Side-chain substitutions in a minibinder against a bacterial KTSC domain-containing protein

Target sequence: MEFPRSSVIKSADYDPEARTLDVTFRTDRRYTYFGVPDHVFDALVTASSAGEYFNTHIRDHYESERH

Starting minibinder, 94 residues: SKFLKKAKKLGVNLSEDAILYVEIFEEMFDYVLSEYKKAIKKGYISEKDLKDFYKGAFKNFLKLINAPEDDLDMAAIDAFSFFYNEMMKIEAAQ

This is the structural model for those sequences.
Amino acid sequence: MEFPRSSVIKSADYDPEARTLDVTFRTDRRYTYFGVPDHVFDALVTASSAGEYFNTHIRDHYESERH
Amino acid sequence: SKFLKKAKKLGVNLSEDAILYVEIFEEMFDYVLSEYKKAIKKGYISEKDLKDFYKGAFKNFLKLINAPEDDLDMAAIDAFSFFYNEMMKIEAAQ
């Protein structure tokens, strides 16, 4: 399946020691998600739609802080 | 942009970030609309499904342009998830 302009997620940076996932949107706003397991980050990186994976599995499943 | 003009007619002033998301929204809308029209022509999706697509798209557009700045990224995610789900419906109907 193809989507025009596939991802609203510009980048993601994961710290396995802190278990923090930093997600940067195309607006350059950055959100930190806490207590994120390694396998969730791995799944985000390999997902066919990173935005949809984020919406389903990350957005409301971990505490977050907006920068 | 037809959606940017629509926002103006509705009296909504959009931030630069909101404009970015409305432009992406328009690209996704045009793509999915084109796919709906192909599917209707081939006979595996109904005109009612197209009508429901228009209603859902407009609902998400209004949510997006009325989102406060601190909810804007999440409102965009919601709108784009709508288009993803619509494409999954079209694909499943084949």

The site on the KTSC domain-containing protein has a hydrophobic patch formed by V8, I9, F25, Y31 and F54. Around it lie polar residues, including T27, E52 and N55, and the arginines R26, R29, R59 and R66. The binder meets this surface with helices 2 and 4. All structures here are modeled, so every effect on binding is a prediction, not a measurement. Substitutions always refer to the binder and are made on the current lead, initially the starting design.

1. D78K/M87A changes two helix 4 residues: D78 forms a salt bridge with target R59, and M87 rests against target M1 and F3. Relative to the current lead, the pair weakens predicted binding. K78 puts a positive charge beside R59, and A87 has no lasting contact, so repulsion and lost packing may both contribute.

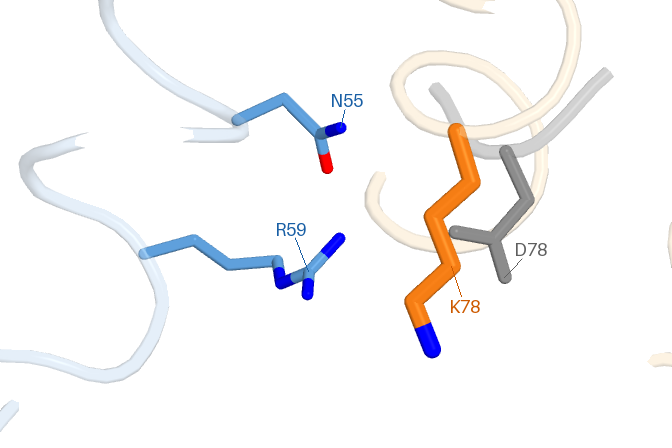
D78K near target N55 and R59, with the old side chain gray, the new one orange and target residues blue. Dashes in these pictures mark polar contacts in a single prediction; the text goes by what most predictions agree on, which may be fewer bonds.

2. I77R/S81T alters the middle of helix 4, where I77 sits against target V8, F25, F54 and N55, and S81 hydrogen-bonds to target E52 and N55. With both in place, predicted binding is far weaker. No reliable pose emerges; burying a long, charged arginine in the hydrophobic patch is a plausible cause.

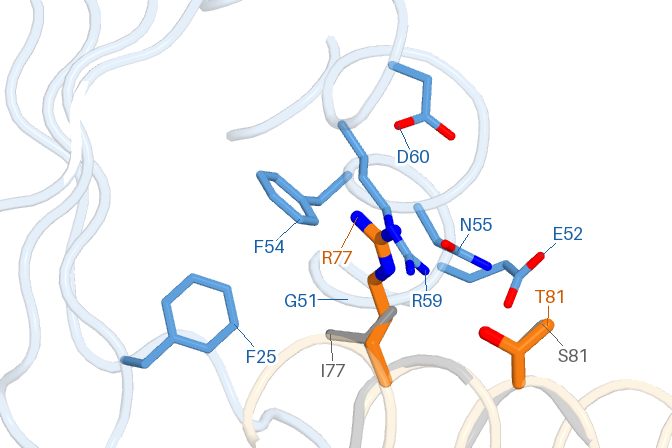
I77R/S81T overlaid on the lead's pose, near target F25, E52, F54 and N55.

3. Y31N/S81R replaces binder Y31, which grazes target E2 from helix 2, and the serine bonded to target E52 and N55. Predicted affinity declines sharply, and the binder's placement becomes uncertain. Arginine may be too large for the serine's space, though Y31N could also matter.

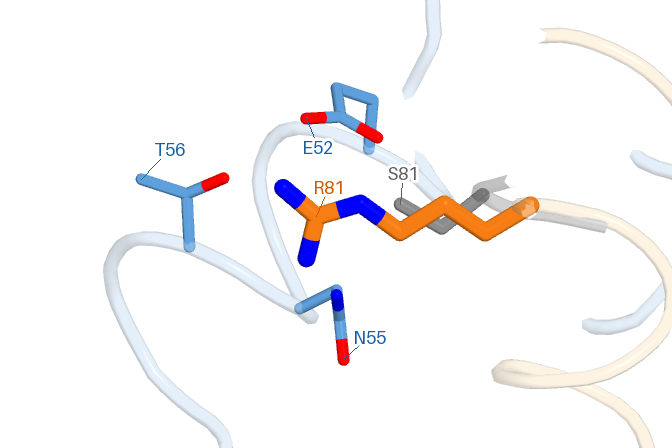
S81R beside target E52, N55 and T56.

4. I77F/M88L exchanges the isoleucine on the target's hydrophobic patch and a helix 4 methionine touching target M1. The modeled interaction becomes far weaker than the current lead's, with no dependable pose. Both new residues are hydrophobic, so shape may be at issue, with a rigid ring crowding position 77.

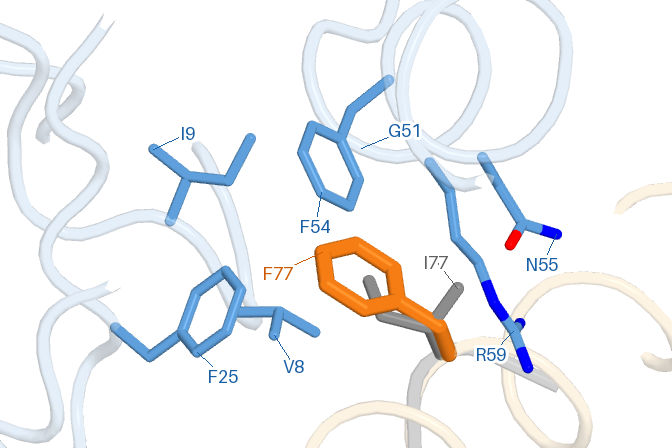
I77F among target V8, F25, F54 and N55.

5. D73Q/F83G changes two helix 4 positions. D73 lies against target F25, hydrogen-bonds to target T27 and Y31, and pairs with target R29; F83 has no lasting target contact. With these substitutions, computed binding is far weaker, and the pose is unresolved. Glutamine cannot keep the salt bridge, and glycine may destabilize the helix.

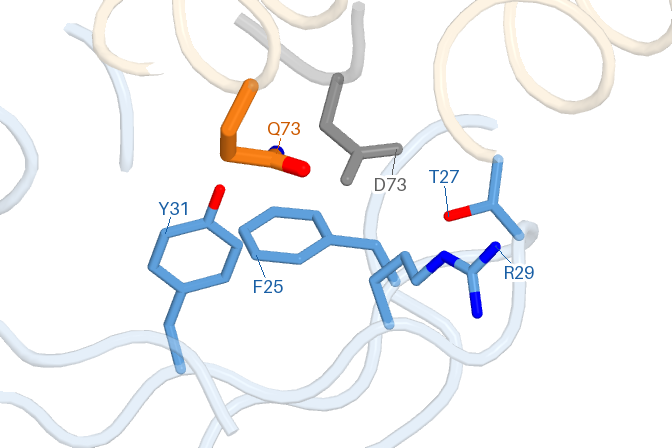
D73Q with target F25, T27, R29 and Y31.

6. D73G/F83I revisits the aspartate bonded to target T27, R29 and Y31, and the phenylalanine outside the interface. Predicted affinity falls far below the current lead's, again without a reliable pose. Both designs remove the D73 carboxylate, which suggests that its polar network matters, although neither isolates it.

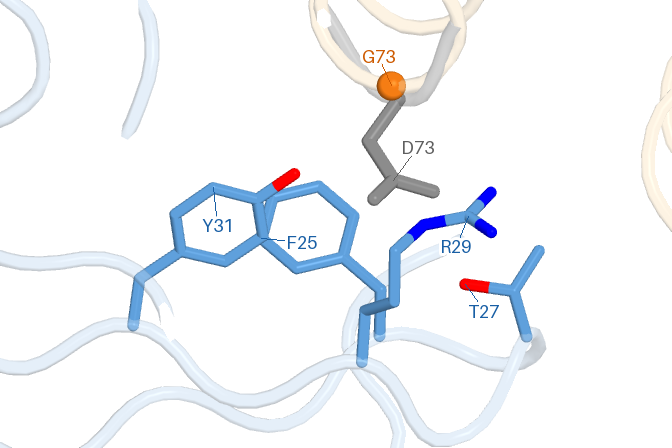
D73G overlaid on the lead's pose, near target T27, R29 and Y31.

7. Y31E/I77L replaces the binder tyrosine grazing target E2 and the isoleucine on the hydrophobic patch. The predicted interaction is neither stronger nor weaker, so the lead stays. E31 has no steady contact, while L77 keeps the isoleucine's partners and adds target G51. The patch appears to accept another aliphatic residue of the same size.

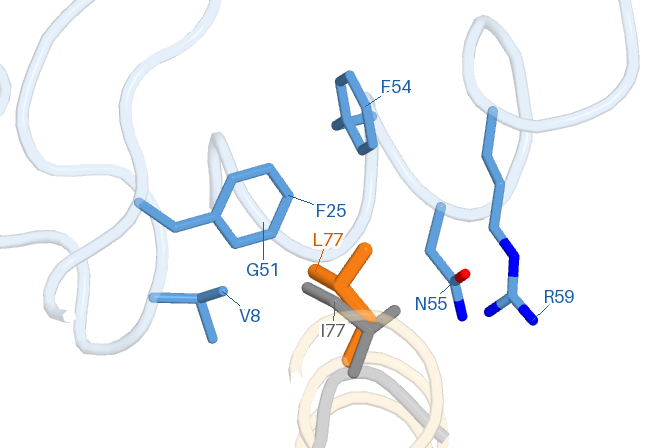
I77L among target V8, F25, G51 and F54.

8. E69K/I77V reverses a helix 4 charge paired with target R29 and shortens the isoleucine against target V8, F25, F54 and N55. With both in place, predicted binding is stronger, and this design becomes the current lead. V77 keeps those partners, K69 only brushes target R29 and R66, and binder D70 gains a salt bridge to R66. That bridge may help, but neither substitution can take the credit alone.

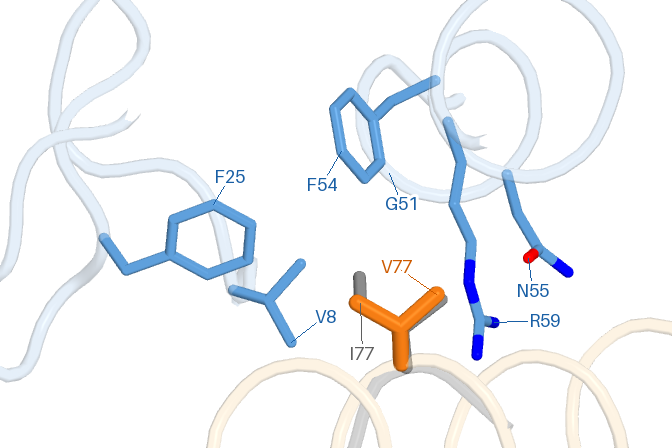
I77V among target V8, F25, F54 and N55.

9. D49E/K69E changes a helix 3 residue with no steady target contact and the lysine brushing target R29 and R66. Predicted affinity is about level with the current lead, which is retained. E69 regains its bridge to R29, and E49 stays out of the interface. The charge at 69 seems to matter little, hinting that valine contributed to the previous gain.

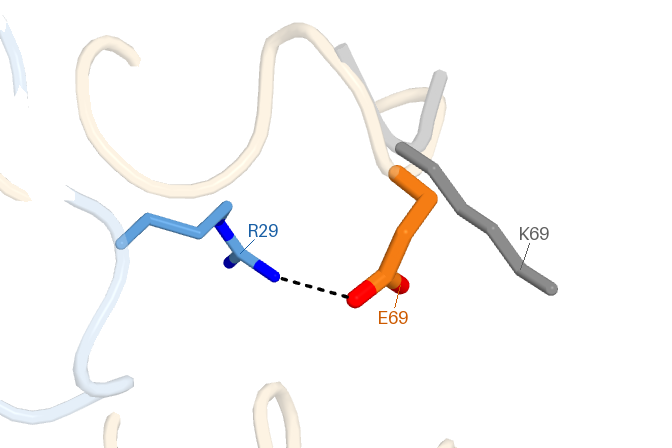
K69E beside target R29.

10. D17N/E91I neutralizes D17 in helix 2, which touches target T27 and pairs with target R29, and E91 in helix 4, which has no steady contact in this lead. The pair makes the modeled interaction far weaker. N17 still touches T27 but loses the salt bridge, while I91 remains unengaged. That loss is the likelier cause, even though binder K69 and D70 form new bonds to R29.

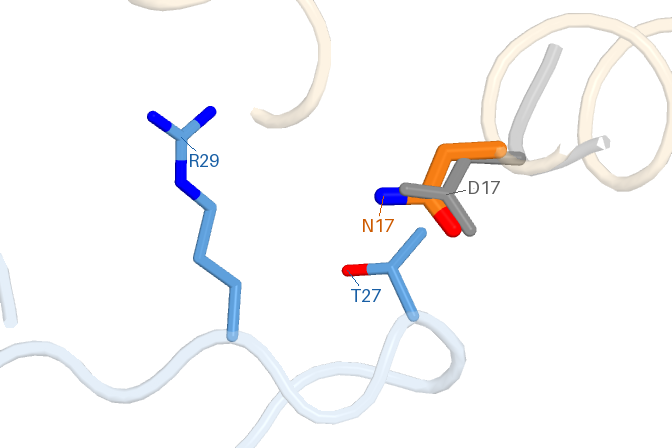
D17N beside target T27 and R29.

11. I24R/L72V changes I24 in helix 2, currently without a lasting target contact, and L72 in helix 4, which skims target R29. With these in place, predicted binding is weaker than for the current lead. R24 just reaches target R26, and V72 has no stable contact. Neighboring positive charges or poorer packing within the binder could be responsible, but such faint contacts explain little.

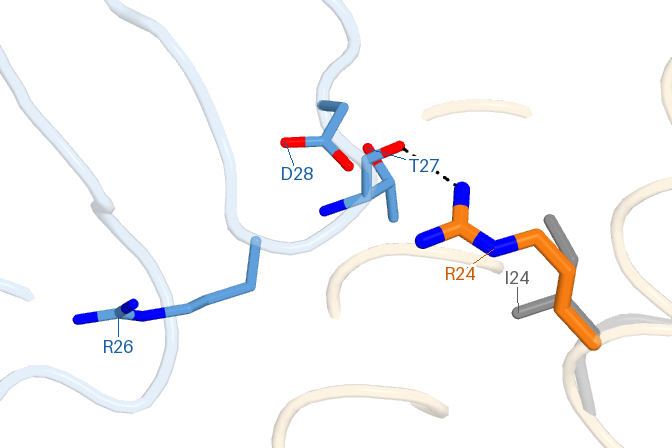
I24R near target R26, T27 and D28, with the old binder overlaid on the new pose.

12. I24G/M74I replaces the same isoleucine and a helix 4 methionine lying across target F25, Y31, F54 and R59. Predicted affinity drops steeply. I74 keeps F54 and R59 but loses the other rings, suggesting that methionine's flexible reach matters. G24 makes no steady contact and may also loosen helix 2.

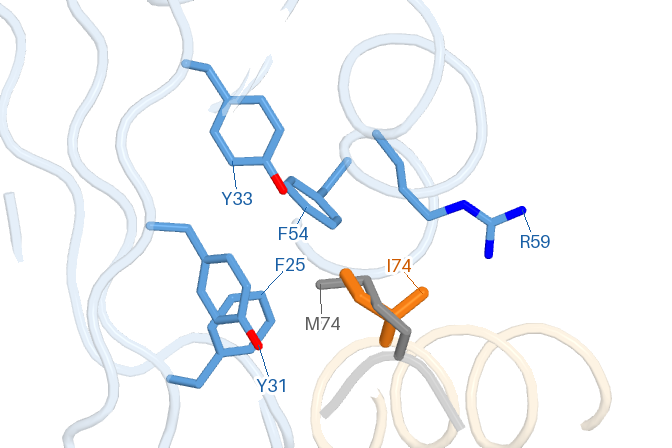
M74I with target F25, Y31, F54 and R59.

13. D70Q/V77Y changes the aspartate paired with target R66 and the valine on the hydrophobic patch. Relative to the current lead, the computed interaction is far weaker, and no trustworthy pose results. Tyrosine may crowd the patch, as proposed for phenylalanine, while glutamine gives up the charge facing R66.

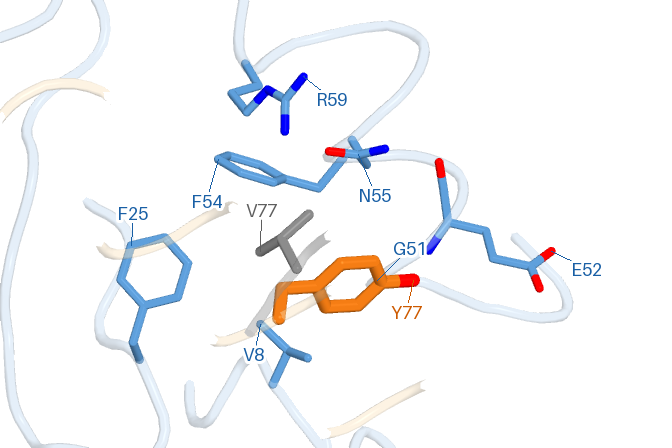
V77Y among target V8, F25, F54 and N55.

14. V77I/F80D changes the valine against target V8, F25, F54 and N55, and a phenylalanine one turn along that touches V8. With both in place, predicted binding is far stronger, and this design becomes the current lead. I77 additionally reaches target I9 and G51, and D80 still touches V8. Binder L20, Y21 and I24 gain contacts with target T27, V8 and S7, respectively. Since I77 merely restores the starting residue, F80D is the likelier contributor, perhaps letting helix 2 settle closer, but it is not tested alone.

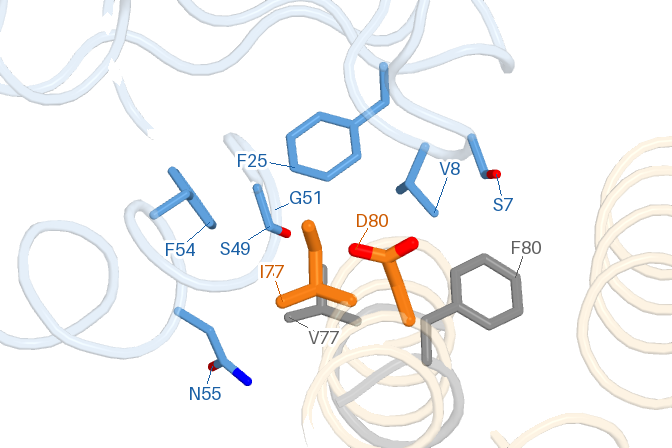
V77I/F80D with target S7, V8, F25, G51 and F54.

15. Y21L/D78L replaces a helix 2 tyrosine against target V8 and T27, and the aspartate bonded to target N55 and R59. Predicted affinity declines greatly, and the binder cannot be placed with confidence. Leucine cannot make the aspartate's polar bonds, a likely cost consistent with design 1, though losing the tyrosine ring may add to it.

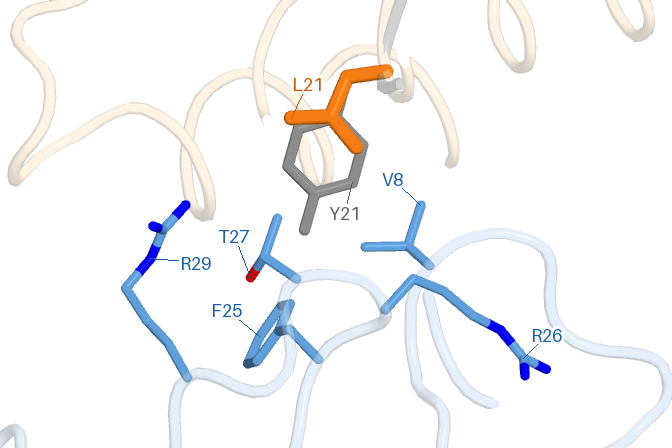
Y21L overlaid on the lead's pose, near target V8, R26 and T27.

16. D17H/D73W substitutes both aspartates that pair with target R29 and contact target T27. The modeled interaction becomes far weaker than the current lead's, with no well-defined pose. Removing both charges probably leaves R29 poorly complemented, and tryptophan may be too bulky.

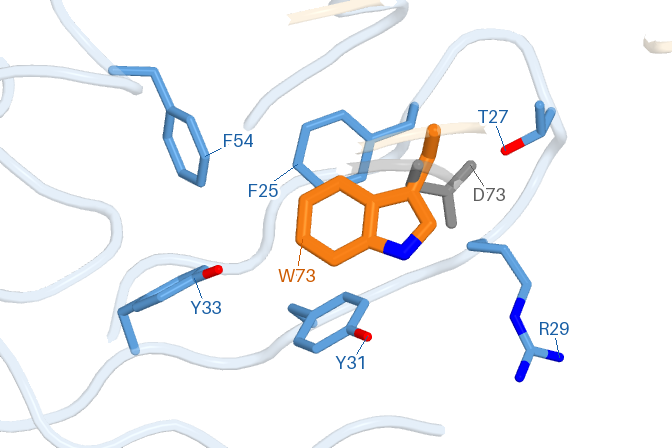
D73W with target F25, T27, R29 and Y31.

17. Y21F/I77Q changes the tyrosine against target V8 and T27 and the isoleucine on the hydrophobic patch. With this pair, predicted binding is far weaker. F21 keeps both partners. Q77 hydrogen-bonds to the backbone of target G51 but loses target F25, and binder L20 and I24 lose their recently gained contacts. The new hydrogen bonding probably does not repay the cost of burying an amide.

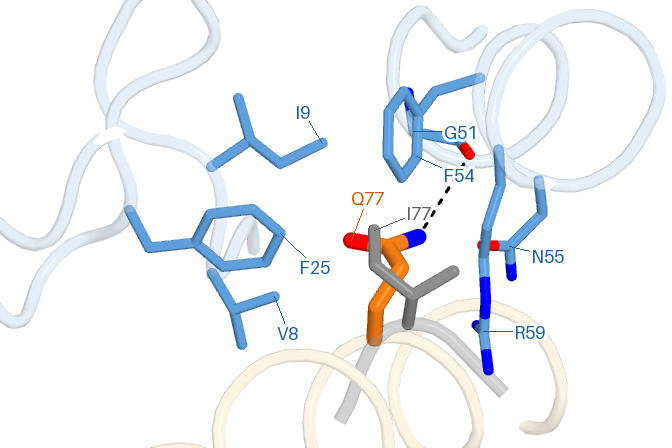
I77Q among target V8, F25, G51 and N55.

18. I77T/Y84F alters the same isoleucine and a helix 4 tyrosine that hydrogen-bonds to target S48 and lies against target S49 and E52. Predicted affinity falls far below the current lead's. The binder adopts a different pose, with F84 on the hydrophobic patch and T77 only grazing target Y31 and R66. The patch may prefer the nonpolar ring to a small, polar threonine.

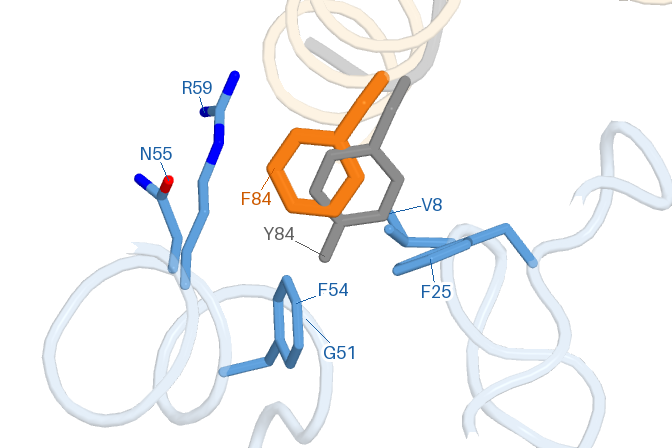
Y84F near target V8, F25 and F54, with the old binder overlaid on the new pose.

19. L20E/D73M changes a helix 2 leucine against target R26 and T27, and the aspartate bonded to target T27, R29 and Y31. The pair makes the predicted interaction far weaker, leaving no credible pose. Methionine cannot reproduce the carboxylate's bonds, an explanation that fits every replacement of D73, though L20E may share the blame.

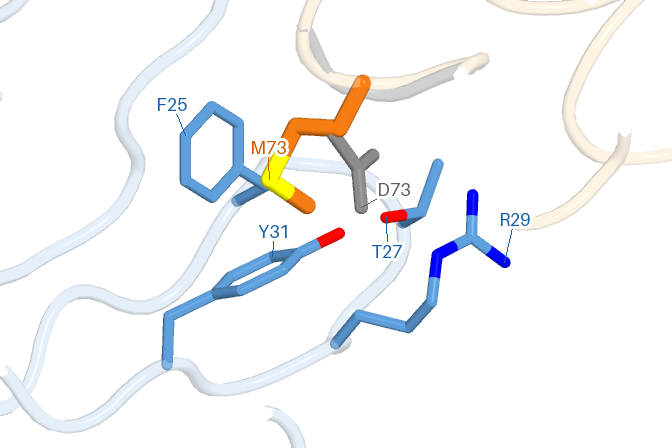
D73M overlaid on the lead's pose, near target F25, T27, R29 and Y31.

The best design overall is design 14, which differs from the start by E69K/F80D and is predicted to bind far more strongly, with a confidently modeled interface.

Final sequence: SKFLKKAKKLGVNLSEDAILYVEIFEEMFDYVLSEYKKAIKKGYISEKDLKDFYKGAFKNFLKLINAPKDDLDMAAIDADSFFYNEMMKIEAAQ

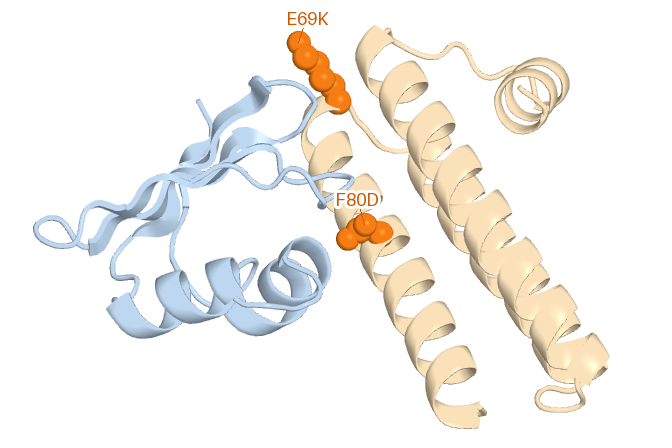
The final complex, with the target pale blue, the binder pale orange and side chains that differ from the start as orange spheres.

For this target, the predictions favor an aliphatic center bordered by acidic residues. Binder position 77 covers the hydrophobic patch and suits isoleucine, with valine and leucine also accommodated. Methionine at 74 extends the packing across target F25, Y31 and F54. Around this center, binder D17 and D73 pair with target R29, D78 with target R59, and D70 with target R66, while D73 also hydrogen-bonds to target T27 and Y31.

At the edges, the favored design has aspartate at 80, serine at 81 for target N55, tyrosine at 84 for target S48, and L20, Y21 and I24 against the target's loops. Position 69 appears to accept either charge. The predictions argue against aromatic, polar or charged residues at 77, against removing the aspartates that face arginines, and more tentatively against glycine in the helices. Because the substitutions come in pairs, these preferences are firmest at 73 and 77, where several designs agree.